# Reading a nanobody interface, change by change

The starting design is a nanobody, a single antibody domain, modelled against a nuclear transport factor 2 family protein from Thalassotalea.

Target sequence: MRVLRSFFIAFTLLTLSLQANAEAEFPPSFQPVIDIFSGLSDGDKDKVKNSVTDDFILLEQGEVWDLEITLSIVKGPIPRTNGFNIISSDIRDDLALYNYWTQSKIGEGDNPSVITWLESVVVVKTDQGWKLQQFHSTKVPPEKVPADLKVIEAR

Starting nanobody: QVQLQESGGGLVQAGGSLRLSCAASGILLSEVEIAWYRQTPGKQRERIAIIREDGTIRYVDSVKGRFTISRDDAKNTMYLQMNSLIPEDTAVYYCNLVNFRPLLIDEFWGRGTQVTVSS

Folding the sequences together gives this model.
């Protein structure tokens, strides 16, 4: 009975530690970034809408998108995975700033297109949780992608 | 506004050659993935040649060694050089480009050009 209880406690603590580490790969204030990407990949307009503020603005390739434009491009699912590598962050009580790499694999099979971006975002805390307020992205030419870049896939 | 303008199709005898051109405006071909597709009646459109953004070139087996995809950045024009043509190459040929953006995939198609290979 004494050996069984000690073994049970050690097993429980180990499983909780492993579970917590696996689920906490990114700070909670980064979750809206993951959600906008997975929502677009899945064609889930509600997930995209719930990840951003009403005054959301996206800046990319000389274009400025508001929420309405961003929702209009949500289509059905596409074969795309997204990975992230946070370069830097400044997380405050109700505001978070992130600079990070995004790398996506697009297409089915063993020969997908691999595209890399450098991105900067502003995330704000609302009564409904953290929401993405501003998103800026720059495509990285393949020759400028660091050879040792490692991304963590997230959905 | 992205526009693609194809040219160079037509009738050719088996064993002959053709060069297809696709001029682009509103986007730089050096910054996107570019491809040639072909379609025969009753079949799905098939990608036969591609230049990826990193410069990697791929062909399907049925055209490998006979067809060459290329790009002229100064003219913002892609080409398909088609040599040793056979009747099975008869199809409508389409140029295609894909601009991968962080939150969407922009895809553009030419109107197509007919290639007919007679025996």
């Amino acid at each position: 009975m004494r050996v069984l209880r000690s073994f049970f406690i050690a097993f429980t603590l180990l499983t909780l530690s492993l579970q917590a580490n696996a689920e906490a790969e990114f700070p909670p204030s980064f979750q809206p970034v993951i959600d906008i990407f997975s929502g677009l990949s899945d064609g889930d307009k509600d997930k995209v809408k719930n990840s951003v503020t009403d005054d959301f603005i996206l800046l990319e390739q000389g274009e400025v998108w508001d929420l309405e434009i961003t929702l209009s491009i949500v289509k059905g699912p596409i074969p795309r995975t997204n990975g992230f590598n946070i370069i830097s962050s400044d997380i405050r009580d109700d505001l978070a700033l992130y600079n990070y790499w995004t790398q996506s694999k697009i297409g089915e099979g063993d020969n997908p297109s691999v595209i890399t971006w450098l991105e900067s975002v502003v995330v704000v805390k609302t009564d409904q949780g953290w929401k993405l307020q501003q998103f800026h992205s720059t495509k990285v030419p393949p020759e400028k992608v660091p050879a040792d870049l490692k991304v963590i896939e997230a959905r | 506004q992205v526009q693609l303008q194809e040219s160079g199709g037509g009738l050719v005898q088996a064993g002959g050659s053709l060069r297809l051109s696709c001029a682009a405006s509103g986007i730089l071909l050096s910054e996107v993935e570019i491809a040639w597709y072909r379609q025969t009646p009753g079949k799905q459109r098939e990608r036969i040649a591609i230049i990826r953004e990193d410069g990697t070139i791929r062909y399907v087996d049925s055209v490998k060694g006979r067809f060459t995809i290329s790009r002229d950045d100064a003219k913002n024009t892609m080409y398909l050089q088609m040599n040793s043509l056979i009747p099975e190459d008869t199809a409508v040929y389409y140029c295609n480009l894909v601009n991968f953006r962080p939150l969407l995939i922009d895809e553009f198609w030419g109107r197509g050009t007919q290639v007919t290979v007679s025996s």

Residues are numbered sequentially along each chain, without an antibody numbering scheme. All structures and effects here come from computation, not experiment.

The binder's third binding loop, CDR3, makes most of the contacts. Its Pro102 and Leu103 sit among hydrophobic target side chains, including Phe37 and Phe135, while its Arg101 pairs with the target's Glu60 and Glu63. CDR1 and CDR2 reach the target around Ser113, and CDR2 also meets Lys139.

## Glu31→Lys/Glu33→Leu/Leu103→Tyr

The binder's Glu31 grazes target Lys139, Glu33 hydrogen-bonds to target Ser113, and Leu103 nestles among target Ile36, Phe37, Leu40, Leu58 and Phe135. True or false: Glu31→Lys/Glu33→Leu/Leu103→Tyr strengthens predicted binding.

False; it gets far weaker, and the mutant has no reliable docked structure. Charge repulsion, a lost hydrogen bond or a crowded pocket could each contribute, but the changes cannot be separated.

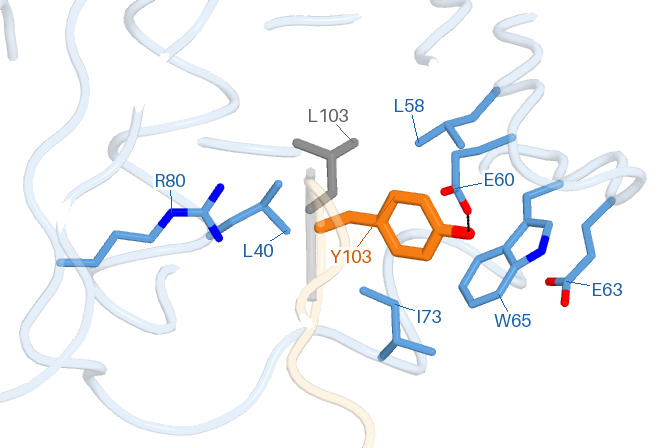
Leu103→Tyr near target Leu40, Leu58, Trp65 and Ile73, with the old side chain gray, the new one orange and target residues blue. Throughout, dashed lines are the polar contacts of just the one model drawn; the discussion ignores those that don't recur across predictions.

## Arg101→Tyr

The binder's Arg101 lies against target Glu60 and Trp65 and forms salt bridges with Glu60 and Glu63. Does Arg101→Tyr favour predicted binding or disfavour it?

It disfavours it. Tyrosine packs against target Glu60, Gln61 and Trp65, which in this setting probably fails to repay the lost charge pairing.

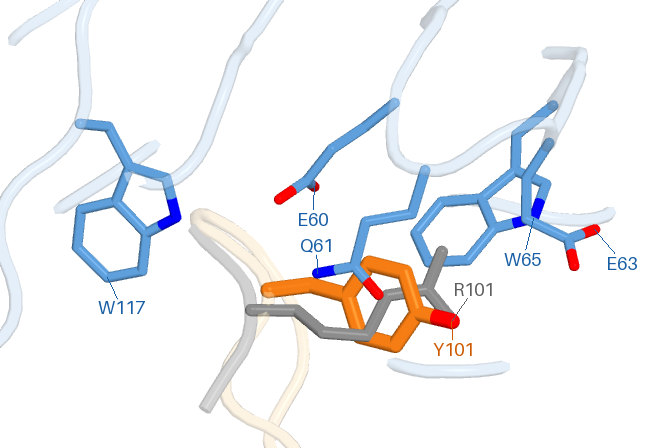
Arg101→Tyr beside target Glu60, Gln61, Glu63 and Trp65.

## Arg58→His/Arg101→Tyr/Ile105→Tyr

The binder's Arg58 brushes target Asn111, Arg101 pairs with the target glutamates, and Ile105 rests on target Ile78. Is Arg58→His/Arg101→Tyr/Ile105→Tyr likely to hurt the interaction?

Yes, it is predicted to hurt. His58 and Tyr105 keep their predecessors' partners, while Tyr101 again gives up the salt bridges, which may be explanation enough. The starting design remains the best so far.

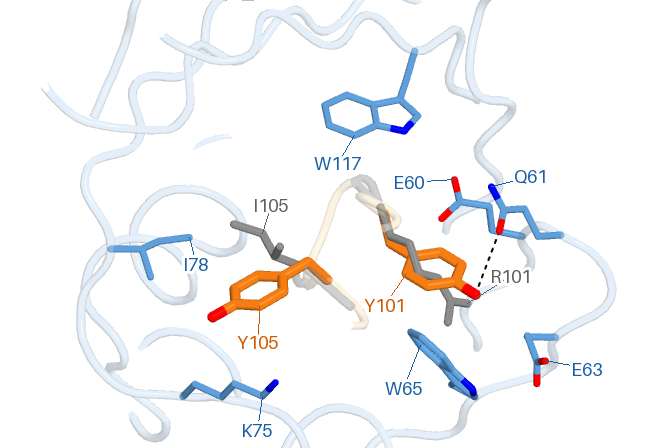
Arg101→Tyr and Ile105→Tyr with target Glu60, Glu63, Trp65 and Ile78.

## Pro102→Arg

The binder's Pro102 touches target Phe37, Glu60, Trp117, Phe135 and Ser137, and its backbone hydrogen-bonds to Arg80. Is predicted binding worse or better with Pro102→Arg?

Better, and this change is carried forward. Arginine keeps the aromatic contacts, forms a salt bridge with target Glu119 and hydrogen-bonds to target Thr102 and Ser104. Reaching these polar partners seems to outweigh the binder's Arg101 losing its hold on target Glu60.

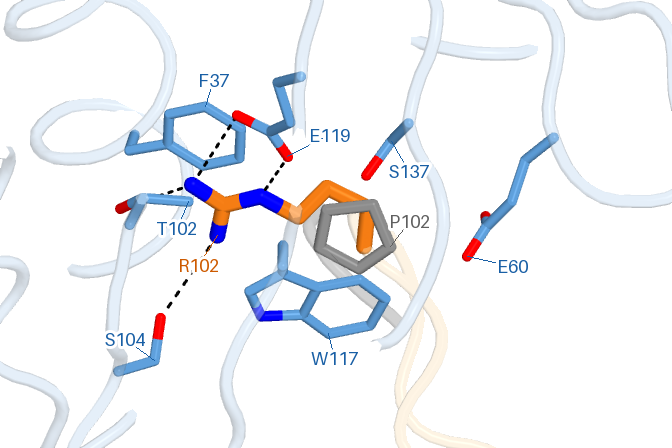
Pro102→Arg among target Phe37, Thr102, Ser104, Trp117 and Glu119.

## Arg102→Asn

The binder's Arg102 now runs past the target's aromatic rings to Glu119. What does Arg102→Asn do to predicted affinity?

It lowers it. Asparagine hydrogen-bonds to target Arg80, Glu119 and Ser137, but loses the salt bridge and the Phe135 contact. A short polar side chain may gain too little to offset shedding its water here.

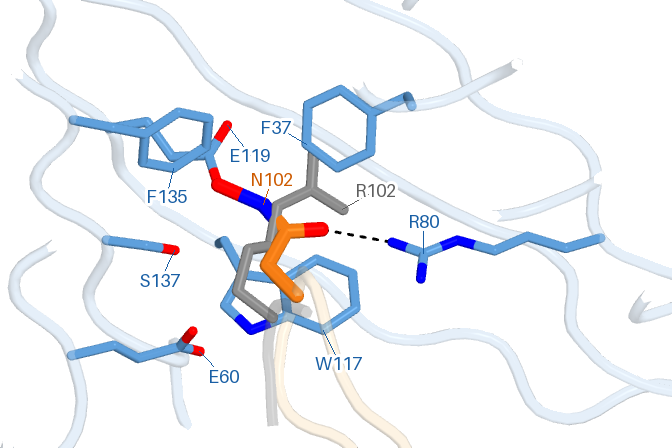
Arg102→Asn among target Phe37, Arg80, Glu119, Phe135 and Ser137.

## Phe100→Asn

The binder's Phe100 covers target Ile106, Ser113 and Ile115, and its backbone hydrogen-bonds to Lys139. If Phe100→Asn were the only difference from the best design so far, would predicted binding stay the same?

No, it would drop sharply, with no dependable placement on the target. A small amide is probably a poor substitute for a hydrophobic ring against the isoleucines.

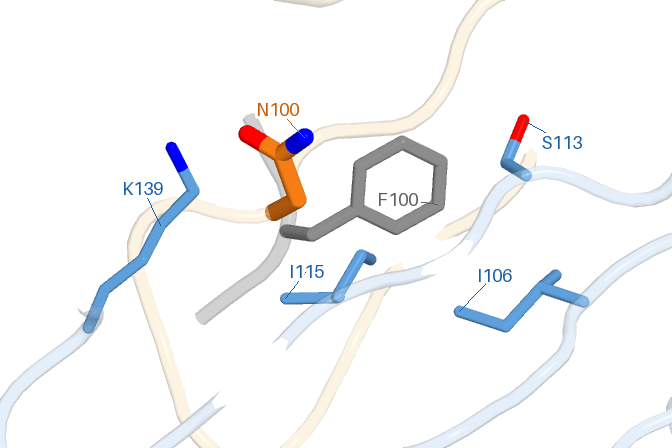
Phe100→Asn with target Ile106, Ser113, Ile115 and Lys139.

## Leu104→Pro

The binder's Leu104 leans on target Trp65 and Ile73. True or false: Leu104→Pro strengthens predicted binding.

False; it gets weaker. Proline touches Trp65 but no longer Ile73, so it likely lacks the necessary reach, and it may also strain the loop.

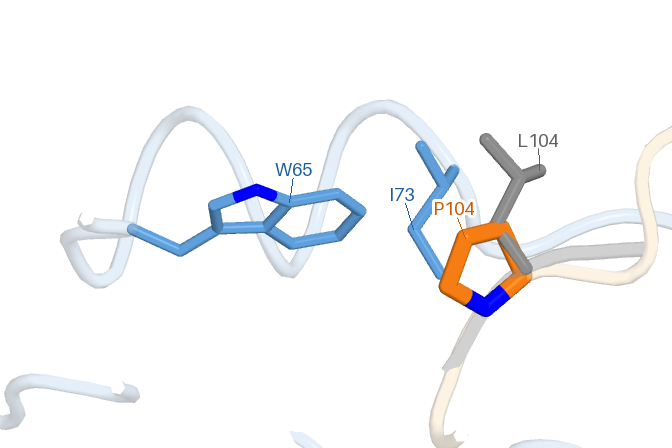
Leu104→Pro beside target Trp65 and Ile73.

## Glu53→Trp/Arg102→Ala/Leu104→Lys

The binder's Glu53 touches target Ile115 and pairs with Lys139, Arg102 pairs with target Glu119, and Leu104 spans target Trp65 and Ile73. Does Glu53→Trp/Arg102→Ala/Leu104→Lys favour predicted binding or disfavour it?

It favours it, and all three changes are kept, although the old residues' salt bridges disappear. Trp53 lies across target Ile115, Lys139 and Pro142. Ala102 retains the aromatic contacts, with backbone hydrogen bonds to target Glu60 and Arg80, and Lys104 still reaches target Trp65 and Ile73. Broader packing and a resettled loop may explain the gain, but no single change can claim it.

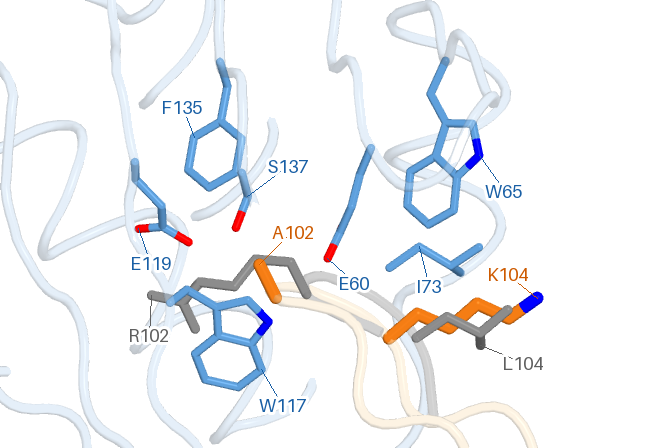
Arg102→Ala and Leu104→Lys with target Trp65, Ile73, Trp117, Glu119 and Phe135.

## Leu103→Met

In the best design so far, Leu103 contacts target Ile36, Phe37, Leu40 and Leu58. Is Leu103→Met likely to hurt the interaction?

No, predicted binding stays about the same. Methionine meets the same residues plus target Phe135, so the pocket apparently accepts either flexible hydrophobic chain. Leucine stays.

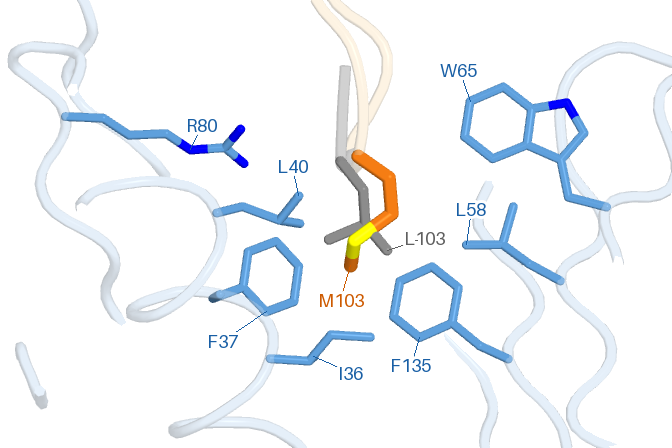
Leu103→Met among target Ile36, Phe37, Leu40, Leu58 and Phe135.

## Arg101→Tyr alongside Trp53, Ala102 and Lys104

The binder's Arg101 now touches target Glu60 and Trp65 and has a salt bridge only with Glu63. Is predicted binding worse or better with Arg101→Tyr here?

Better, and tyrosine is adopted. It packs along target Glu60, Gln61 and Glu63 and hydrogen-bonds to Glu63. The binder's Lys104 takes over the Glu63 salt bridge, and its Phe100 backbone bonds to target Gln61, although its Asp106 comes close to the like-charged Glu63.

The same change hurt the starting design. The likely difference is that arginine now has less charge pairing to lose, and a neighbour can replace it.

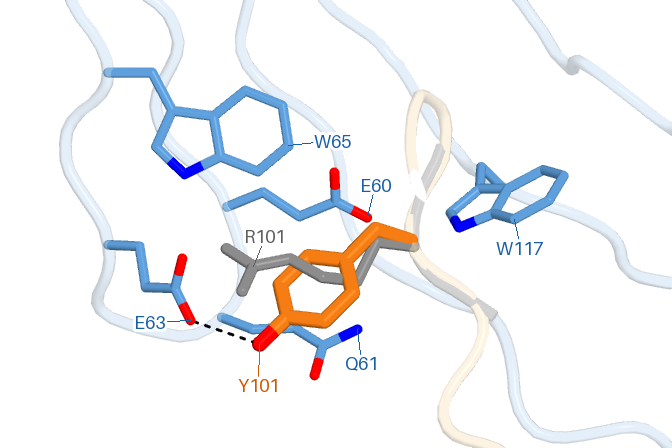
Arg101→Tyr with target Glu60, Gln61, Glu63 and Trp65.

## Leu103→Thr

The binder's Leu103 occupies the pocket of target Ile36, Phe37, Leu40, Leu58 and Phe135. What does Leu103→Thr do to predicted affinity?

Nothing meaningful, so leucine is retained. Threonine loses target Ile36 and Phe37 but touches Trp65 and hydrogen-bonds to Glu60, perhaps an even trade.

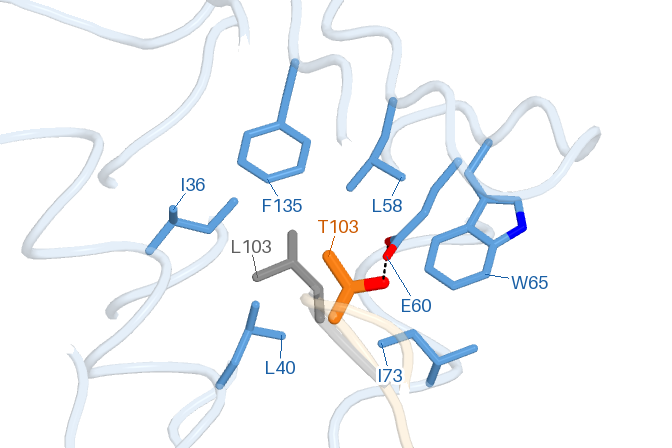
Leu103→Thr among target Leu40, Leu58, Glu60, Trp65 and Phe135.

## Trp53→Glu/Phe100→His/Tyr101→Arg

The binder's Trp53 covers target Ile115, Lys139 and Pro142, Phe100 covers target Ile106, Ser113 and Ile115, and Tyr101 bonds to target Glu63. With Trp53→Glu/Phe100→His/Tyr101→Arg as the only difference from the best design so far, would predicted binding hold steady?

No, it would fall steeply, and the mutant is dropped. Glu53 and Arg101 regain their salt bridges, but Glu53 misses target Pro142, His100 loses target Ser113 and Gln61, and Lys104 parts from target Glu63. A polar ring at position 100 is a plausible culprit, given the asparagine result, but it is not tested alone.

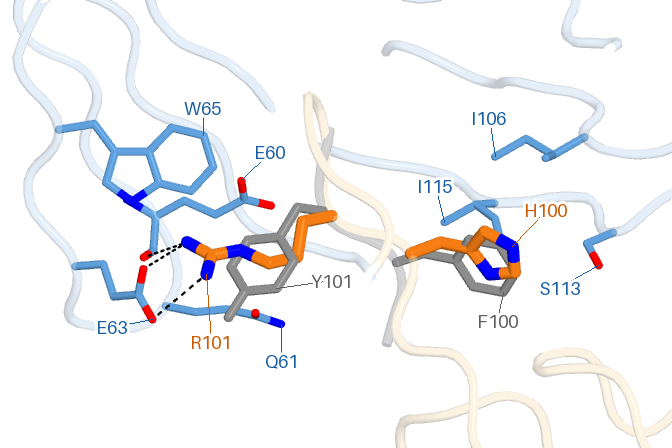
Tyr101→Arg and Phe100→His with target Glu60, Glu63, Ile106 and Ile115.

## Trp53→Phe

The binder's Trp53 rests on target Ile115, Lys139 and Pro142. True or false: Trp53→Phe strengthens predicted binding.

False; it is essentially unchanged. Phenylalanine reaches the same residues, suggesting that the smaller ring suffices. Tryptophan stays.

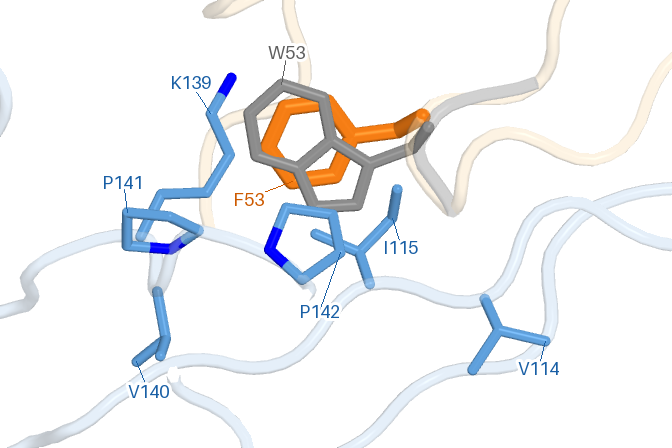
Trp53→Phe beside target Ile115, Lys139 and Pro142.

## Arg58→Leu

The binder's Arg58 lies against target Asn111. Does Arg58→Leu favour predicted binding or disfavour it?

Neither, it seems, and arginine remains. Leucine makes the same contact, so charge probably matters little at this edge.

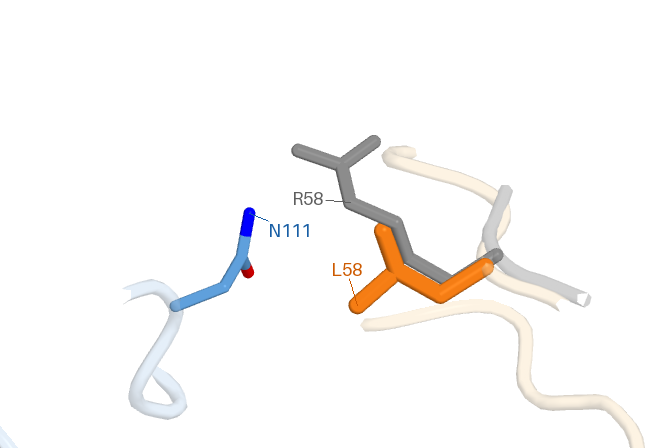
Arg58→Leu next to target Asn111.

## Asp54→Ala

The binder's Asp54 only skims target Pro142. Is Asp54→Ala likely to hurt the interaction?

No, predicted binding is about level, and the change is not kept. Alanine grazes target Val114 and Pro142, and the binder's Arg52 gains contact with target Pro112, all apparently too peripheral to matter.

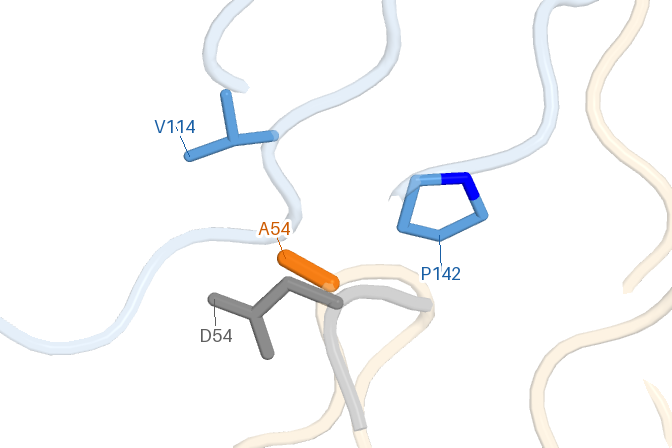
Asp54→Ala near target Val114 and Pro142.

## The final design

The best design overall carries Glu53→Trp/Arg101→Tyr/Pro102→Ala/Leu104→Lys. It is predicted to bind far better than the start, with a confidently modelled interface.

Final nanobody: QVQLQESGGGLVQAGGSLRLSCAASGILLSEVEIAWYRQTPGKQRERIAIIRWDGTIRYVDSVKGRFTISRDDAKNTMYLQMNSLIPEDTAVYYCNLVNFYALKIDEFWGRGTQVTVSS

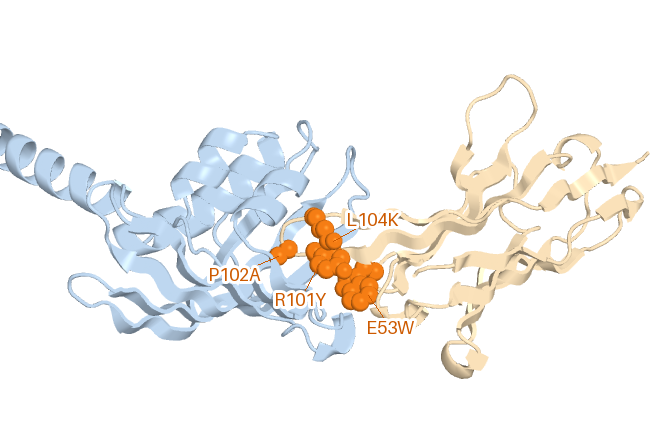
The final complex, with the target pale blue, the binder pale orange and side chains that differ from the start as orange spheres.

## What this target wants

The predictions favour an interface carried by binder positions 100 to 104. Position 100 wants a hydrophobic ring against target Ile106 and Ile115. Position 101 suits tyrosine when Lys104 can pair with target Glu63, whereas the starting loop prefers arginine. At 102, arginine reaching target Glu119 helps, and alanine serves in combination with Trp53 and Lys104. Position 103 accepts leucine, methionine or threonine, while 104 appears to need enough length to span target Trp65 and Ile73.

In CDR2, tryptophan and phenylalanine at 53 do about equally well over target Ile115, Lys139 and Pro142, and positions 54 and 58 seem tolerant.

The predictions argue against polar replacements at 100, asparagine at 102, proline at 104 and the combination of Lys31, Leu33 and Tyr103. They also favour judging each salt bridge in context, since its worth appears to depend on the packing and neighbours around it.